# Editing a minibinder against an acetyltransferase

The starting design is a 77-residue helical minibinder that the prediction cannot seat reliably anywhere on its target, ribosomal-protein-alanine N-acetyltransferase from an Actinomycetes bacterium.

Starting design: MKRKKLSLKEIKEIIEDTYSFFLLKFIAAVESAIEKGESEEVLKKIKKQFEENIKEMENYLLKKYGISEEDVKFLFQ

Target, possibly a single domain of the protein: MTTLASKVQISAMERYHLGEVQRVDALVYVRPWSIAMLRQELDKRDSREYIVARVDDTHVGHAGIMIIADEGHITTVAVDPKWQRRGIGALLMIELHRYAIDRQLEALTLEVRVSNIAAVALYRRFGYAPAGVRKNYYSDEGEDGLIMWAHDIHLPAHKERLDAIATEVATR

Predicted starting complex, target first:
């Protein structure tokens, strides 16, 4: 059998993907964006990059980033629950980091539930560190949001980190 | 890599884009809360988080690029 990583195709998010984007968002987020909101994000290509991950014709995940000055703010990383814990989140993160480096961004930031141990561990592998907590940010449970930052992403050490993660995912 | 100084037009565009992004998150959260029949207390928390996000981002941009609140007021009057 080939590895799952070799079968995952990542490409730019387009309007015709948005039905599947919304379907997955409804499974993983309490407050998913509407299709109208997603369309507005796709119309802002100068400061947005949204990507999809597919295996054959199946939508397995997606991710996005917003550029603010010389920083990237990761807006979403979502993987269909049936496909989670198979490295798809890491592949999406690698692509967003490569985009950020190509855009000469110097830092990336994101927010994640404090209870999402797997996501926090993944982000730590990418060089993110906790920088703050937003009390009751996730209103469904009153759960805190963890703010994480990865700095110096434009330096060679970060590119080496991405390559190591990509190799690890490809060999699992 | 050396940072380039941003023009006032560039700063205005960044602030507008940032506000638009957080407004979209706010609208999505409110629509979801209403659809699920969540309480007025939850709606107040959503509004408070939106206001905090906007303030934090404005403060960040003002500090990082050395612009003042008066400059922002002038740009958007």
């Amino acid at each position: 059998m080939t590895t799952l990583a070799s079968k995952v195709q990542i490409s730019a998010m387009e309007r015709y993907h948005l039905g599947e984007v919304q379907r997955v968002d409804a499974l993983v987020y309490v407050r998913p964006w509407s299709i109208a909101m997603l369309r507005q994000e796709l119309d802002k290509r100068d400061s947005r990059e949204y990507i999809v991950a597919r295996v054959d014709d199946t939508h397995v995940g997606h991710a996005g980033i917003m550029i603010i000055a010389d920083e990237g703010h990761i807006t979403t990383v979502a993987v269909d629950p049936k496909w989670q814990r198979r490295g798809i989140g890491a592949l999406l993160m690698i692509e967003l980091h490569r985009y950020a480096i190509d855009r000469q961004l110097e830092a990336l930031t994101l927010e994640v539930r404090v209870s999402n141990i797997a996501a926090v561990a993944l982000y730590r592998r990418f060089g993110y560190a906790p920088a703050g907590v937003r009390k009751n940010y996730y209103s469904d449970e009153g759960e805190d949001g963890l703010i994480m930052w990865a700095h110096d992403i434009h330096l060679p050490a970060h590119k080496e980190r991405l390559d190591a993660i990509a190799t690890e995912v490809a060999t699992r | 890599m050396k940072r380039k100084k941003l023009s006032l037009k560039e700063i205005k565009e960044i602030i507008e884009d940032t506000y638009s992004f957080f407004l979209l998150k706010f609208i999505a959260a409110v629509e979801s809360a209403i659809e699920k029949g969540e309480s007025e207390e939850v709606l107040k928390k959503i509004k408070k988080q939106f206001e905090e996000n906007i303030k934090e981002m404005e403060n960040y941009l003002l500090k990082k690029y050395g612009i003042s609140e008066e400059d922002v007021k002038f740009l958007f009057q």

Every verdict on binding comes from a prediction: structures and outcomes alike are computed, not measured. Each variant is made from, and compared with, the best design so far, called the baseline. All edits are in the binder.

## p.Phe21Tyr/p.Ser32Met/p.Gln49Lys/p.Tyr60Lys

Is this variant predicted to be a stronger binder, a weaker one, or unchanged?

Weaker. With two edits in each of the first two helices, it still has no dependable placement, so contacts cannot explain the drop.

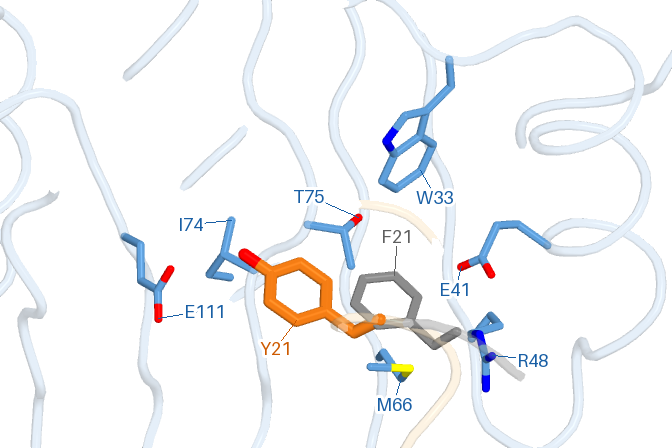
The p.Phe21Tyr edit, old side chain gray and new orange, with target residues including Trp33, Glu41 and Met66 in blue. Here and below, any dashes link polar atoms that lie close in one sampled model; the description keeps to bonds found in a majority of the models.

## p.Phe21His

Is this variant expected to bind less well than the baseline?

Yes, less well. Helix 1 receives a smaller, more polar ring, but neither design docks reliably enough to show why that matters.

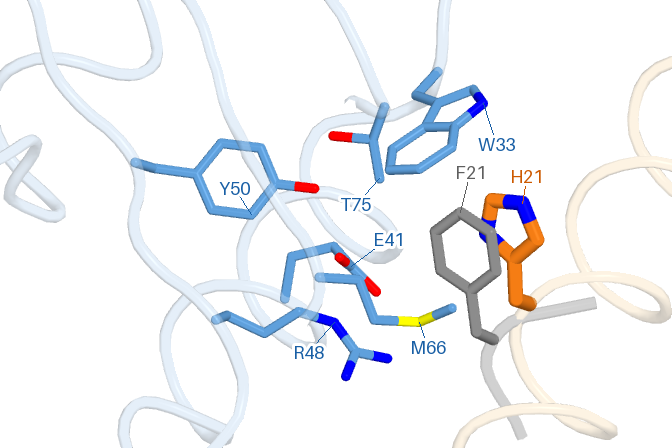
The p.Phe21His edit with target Trp33, Glu41 and Met66.

## p.Phe21Arg/p.Ile46Asn/p.Met57Gly/p.Leu61Ser

How do these edits affect predicted binding?

Negatively. The placement remains uncertain. Removing four hydrophobic side chains and putting glycine in helix 2 might weaken the binder's own fold.

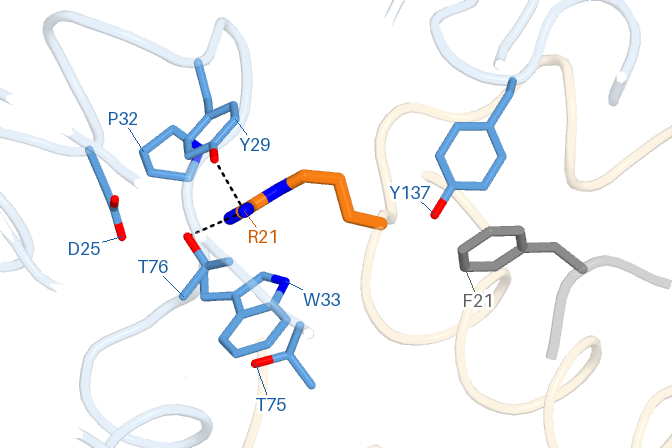
The p.Phe21Arg edit with target Asp25, Tyr29 and Trp33, the old binder laid onto the new pose.

## p.Phe21Tyr/p.Ile46Glu/p.Gln49Asn

Where does the prediction put this variant: stronger, weaker or unchanged?

Far stronger, and it becomes the baseline. The binder now has a defined seat. Its Tyr21 lies against target Trp33, Met37, Glu41, Met66 and Thr75, a partly hydrophobic patch suited to a ring with a polar tip. On helix 2, Glu46 forms a salt bridge with target Arg31 and a hydrogen bond to target Ser139, while Asn49 bonds to the backbone of target Tyr137.

No edit can take sole credit, and Tyr21 also appears in the first, losing variant.

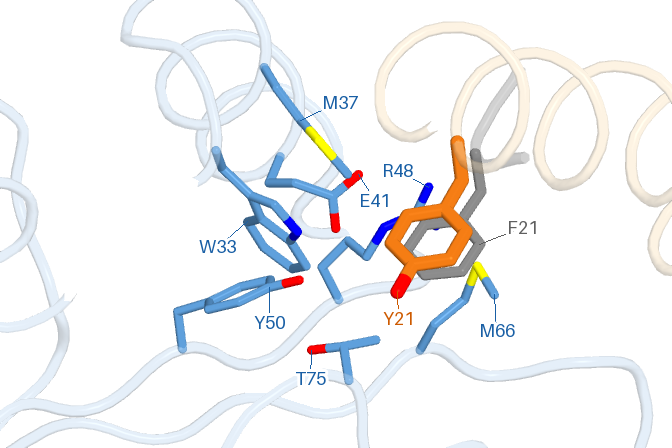
The p.Phe21Tyr edit with target Trp33, Met37, Glu41 and Met66.

## p.Tyr21Asp/p.Lys25Glu/p.Glu31His/p.Lys64Glu

Does modelled binding fall below the baseline's?

Yes, far below, and the defined seat is lost. Aspartate puts a charge where the binder's ring meets target Trp33 and Met66. Glu64 replaces a lysine paired with target Asp70, and Glu25 one resting on target Met37. Burying a charge and bringing like charges together could both contribute.

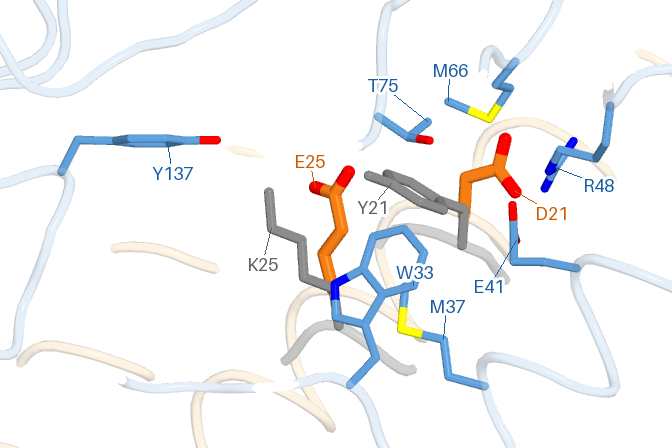
The p.Tyr21Asp/p.Lys25Glu edits laid onto the earlier pose, with target Trp33, Met37 and Tyr137.

## p.Ile14Val/p.Thr18Ala/p.Ser32Thr/p.Leu75Val

What happens to predicted binding?

It falls sharply. Val14 only grazes target Ala69, where isoleucine sits snugly. Thr32 stays against target Arg31 but lacks serine's hydrogen bonds to that residue and the target's Val30 backbone. Binder Asp17 also loses its salt bridge to target Lys44. These losses cannot be weighed separately.

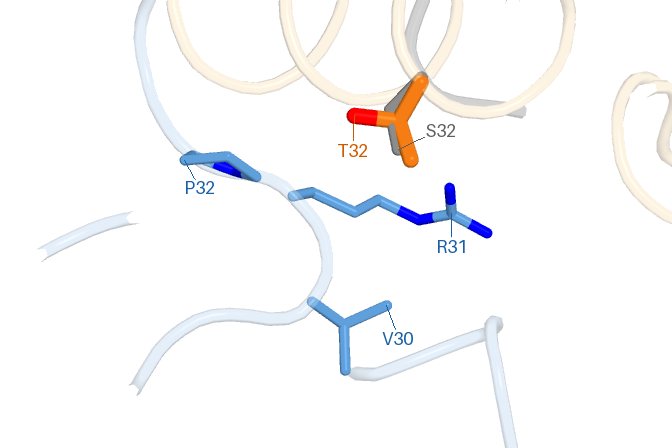
The p.Ser32Thr edit with target Val30, Arg31 and Pro32.

## p.Leu24Ile

Is computed binding stronger, weaker or the same?

Weaker. The side chain keeps target Met37 but trades Gln40 for Trp33, and the binder shifts, parting its Asp17 from target Lys44 and Ser47. Isoleucine branches closer to the backbone, which may alter how helix 1 settles.

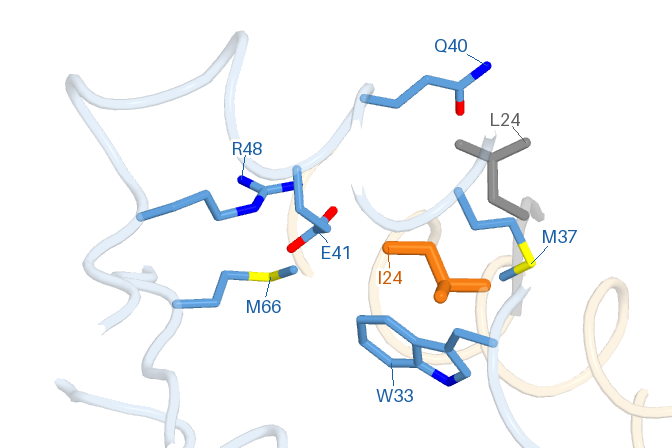
The p.Leu24Ile edit with target Trp33, Met37 and Gln40.

## p.Ser20Gln

Is this variant predicted to bind less well than the baseline?

Yes, less well. Binder Ser20 hydrogen-bonds to target Gln40, whereas glutamine merely brushes target Gln40 and Lys44. The longer side chain may overshoot the spot needed for that bond.

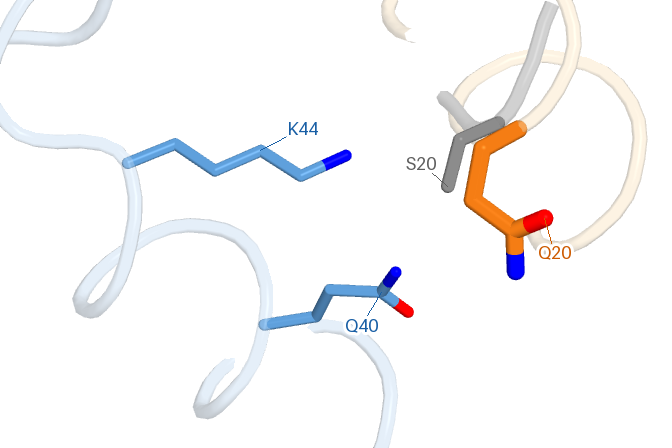
The p.Ser20Gln edit with target Gln40 and Lys44.

## p.Arg3Pro/p.Glu31Gly/p.Glu46Lys/p.Glu56Gly

How is modelled binding affected?

Very negatively, and the placement becomes unreliable. The edits remove the partners in several salt bridges: Arg3 with target Asp70 and Glu106, Glu46 with target Arg31, and Glu56 with target Arg134. Lys46 may also repel target Arg31, and the glycines may loosen the helices.

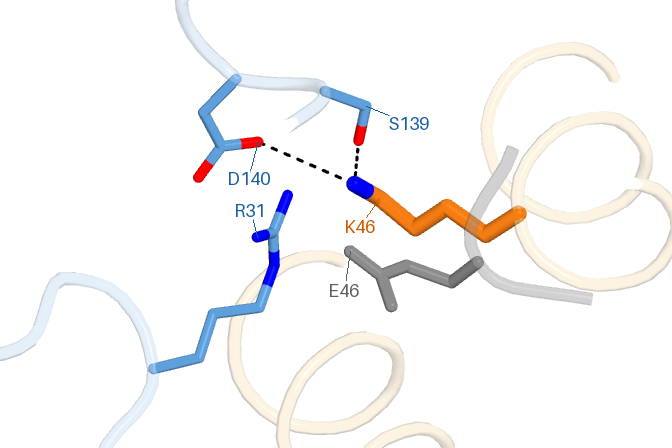
The p.Glu46Lys edit with target Arg31, Ser139 and Asp140.

## p.Tyr60His

Does this edit give a stronger predicted binder, a weaker one, or no change?

A stronger one, and it is carried forward. On helix 2, tyrosine touches target Ile68 and hydrogen-bonds to target Asp70 and Glu71. Histidine keeps the Glu71 bond and meets target Trp149. Binder Lys64 gains a salt bridge to target Glu71, and binder Thr18 reaches target Met66. The smaller polar ring may let its neighbours fit better around this acidic stretch.

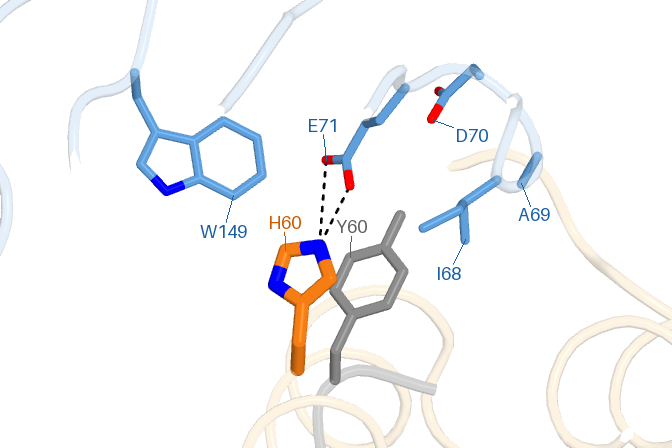
The p.Tyr60His edit with target Asp70, Glu71 and Trp149.

## p.Lys4Leu

Is binding expected to be poorer than the baseline's?

No, about the same, and the edit is not kept. In the binder's opening loop, lysine skims target Asp70, while leucine rests on both it and Ala69. Binder Thr18 loses target Met66, perhaps cancelling the gain.

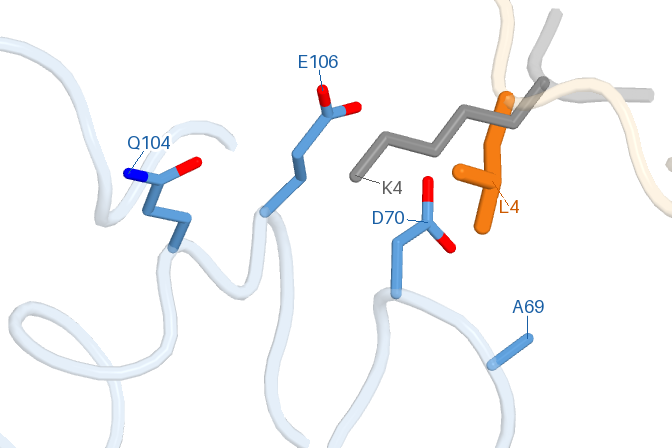
The p.Lys4Leu edit with target Ala69 and Asp70.

## p.Ile14Thr/p.Phe22Leu/p.Glu38His

How does predicted binding respond?

It drops steeply. Thr14 still meets target Ala69, but Leu22 lacks phenylalanine's contact with target His73, and His38 gives up the salt bridge to target Arg31. Binder Asp17 also loses target Lys44, Ser47 and Arg48, so both packing and charge pairing may be involved.

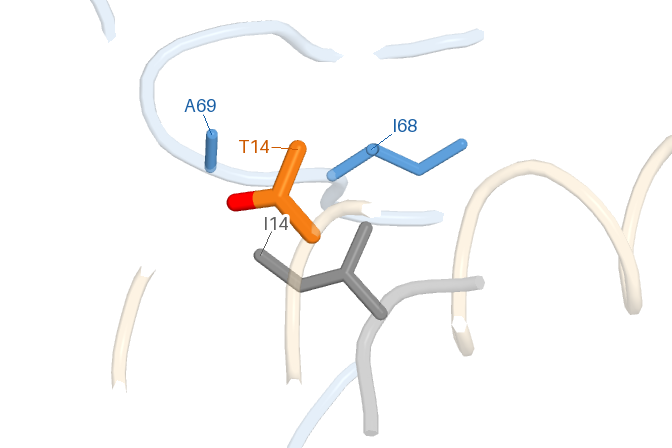
The p.Ile14Thr edit with target Ile68 and Ala69.

## p.Tyr21Met/p.Lys45Thr/p.Glu52Met

Stronger, weaker or unchanged: which does the prediction give?

Far weaker. Of the ring's target partners, Met21 retains only Trp33 and Met66. Thr45 loses lysine's bond to the target's Lys135 backbone and its contact with Asn136. Met52 newly touches target Arg134, apparently too little to compensate.

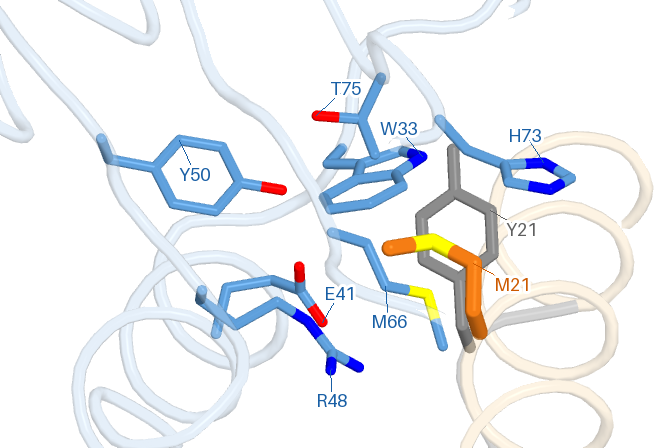
The p.Tyr21Met edit with target Trp33, Met66 and Thr75.

## p.Thr18Ala

Does this variant bind less well in the model?

Yes, less well. Threonine lies against target Met66 and Ile68, and here alanine holds neither steadily. Lost packing is a plausible cause in this sequence context.

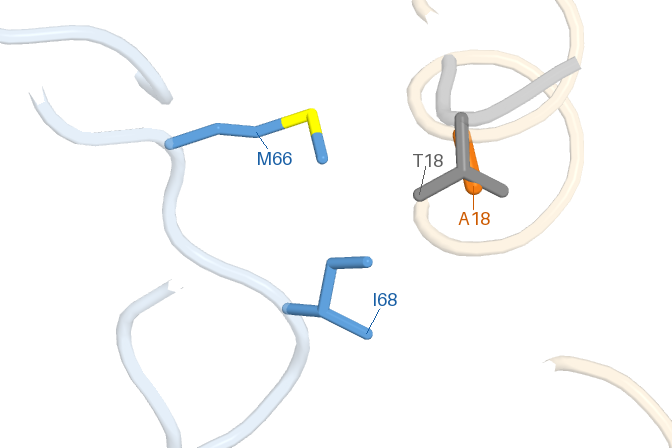
The p.Thr18Ala edit with target Met66 and Ile68.

## p.Met1Ser

What does this edit do to computed binding?

It weakens it greatly. Neither residue has a lasting contact with the target, so local contacts do not explain the result. Binder Asp17 loses target Lys44, Ser47 and Arg48, but how a terminal edit brings that about is unclear.

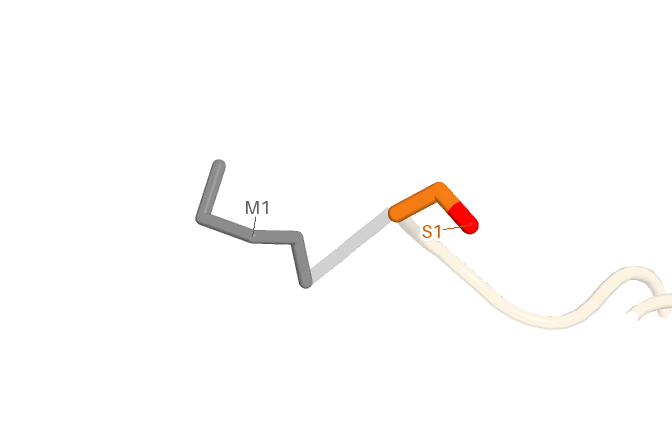
The p.Met1Ser edit, the old binder laid onto the new pose, with no target residue near enough to draw.

## p.Thr18Ala/p.Ser32Thr/p.Lys36Asn/p.Tyr65Phe

Is predicted binding stronger, weaker or unchanged?

Stronger, and all four edits join the baseline. This time Ala18 does reach target Met66 and Ile68. Thr32 stays on target Arg31, Asn36 gives up a bond to the target's Val30 backbone, and Phe65 keeps target Ala69 without tyrosine's bond to Asp70.

Elsewhere, binder Ser20 and the Asp17 backbone gain hydrogen bonds to target Arg48, and binder Ile14 meets target Ile68. These gains may outweigh the losses, which include the bridge from binder Glu46 to target Arg31. Since p.Thr18Ala loses alone, its effect appears to depend on the accompanying edits.

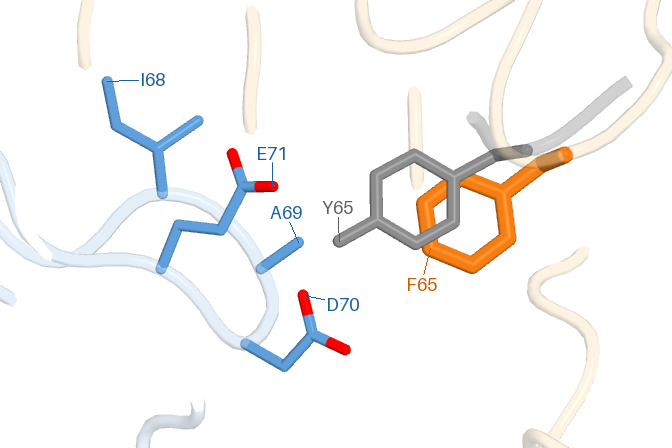
The p.Tyr65Phe edit with target Ile68, Ala69 and Asp70.

## p.Ile14Lys/p.Tyr21Asp/p.Leu24Ala/p.Glu31Asp

Is this variant expected to bind less well than the baseline?

Yes, far less well, and it no longer docks convincingly. Charges replace Ile14, beside target Ile68, and Tyr21, beside target Trp33 and Met66. Alanine trims Leu24 where it covers target Met37. Together these edits probably strip away much of helix 1's hydrophobic contact.

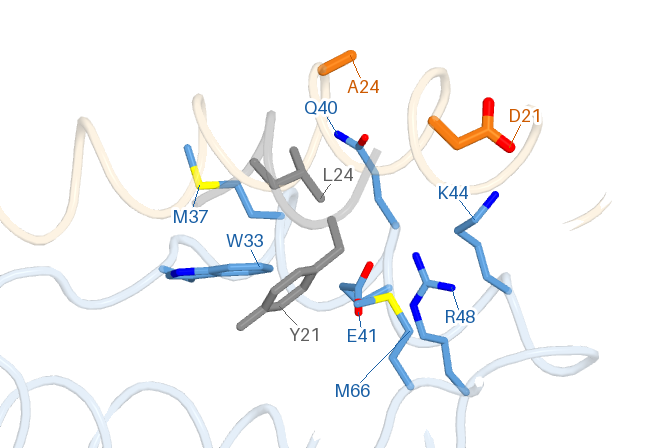
The p.Tyr21Asp/p.Leu24Ala edits laid onto the earlier pose, with target Trp33, Met37 and Met66.

## p.Tyr21Phe/p.Ile27Lys/p.Ala29Ser/p.Glu52Arg

How is predicted binding affected?

Negatively. Phe21 and Ser29 keep their predecessors' partners, but Lys27 scarcely reaches target Met37, which isoleucine covers. Arg52 exchanges a salt bridge with target Arg134 for a bond to the target's Lys135 backbone. The drop therefore cannot be pinned on tyrosine's missing hydroxyl.

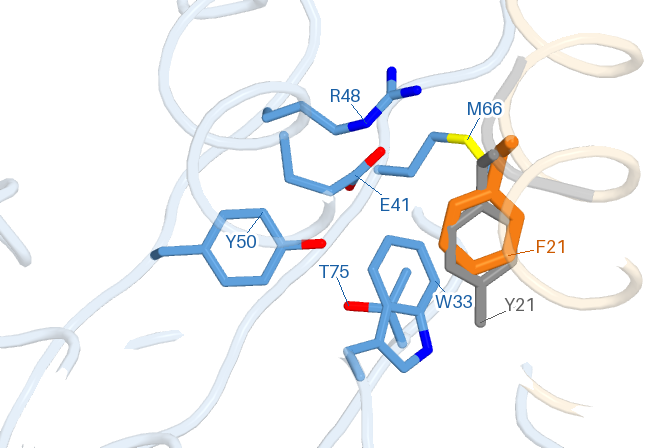
The p.Tyr21Phe edit with target Trp33, Glu41 and Met66.

## The resulting design

The best design overall carries p.Thr18Ala/p.Phe21Tyr/p.Ser32Thr/p.Lys36Asn/p.Ile46Glu/p.Gln49Asn/p.Tyr60His/p.Tyr65Phe. Its interface is confidently modelled, and it is predicted to bind far better than the start.

Its sequence: MKRKKLSLKEIKEIIEDAYSYFLLKFIAAVETAIENGESEEVLKKEKKNFEENIKEMENHLLKKFGISEEDVKFLFQ

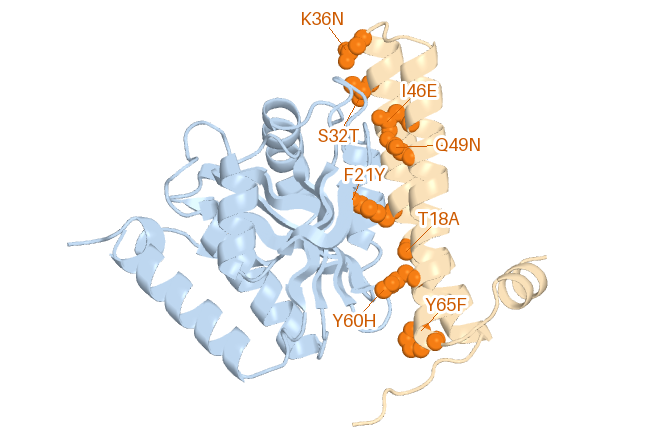
The final complex, target pale blue and binder pale orange, with side chains that differ from the start as orange spheres.

## What does this target want from a binder?

The predictions favor a hydrophobic face on helix 1. An aromatic ring at binder position 21 meets target Trp33 and Met66, supported by binder Ile14, Phe22, Leu24 and Ile27. Beside that face, binder Asp17 pairs with target Lys44 and Arg48, and a short polar serine suits position 20. Asp17 is never edited, but loss of its Lys44 bridge repeatedly accompanies weaker predicted binding.

On helix 2 they favor polar side chains: Lys45, Glu46 and Asn49 along the target loop from Lys135 to Ser139, glutamates at 52 and 56 for target Arg134, and His60 and Lys64 by target Glu71. Of the retained edits, only p.Tyr60His shows a gain on its own.

They disfavor variants that put charge on the hydrophobic face, remove the ring at 21 or reverse paired charges, though that evidence comes from combined edits. Even an edit as modest as p.Leu24Ile, or as remote as p.Met1Ser, can disturb the modelled interface, so each needs judging across the whole complex.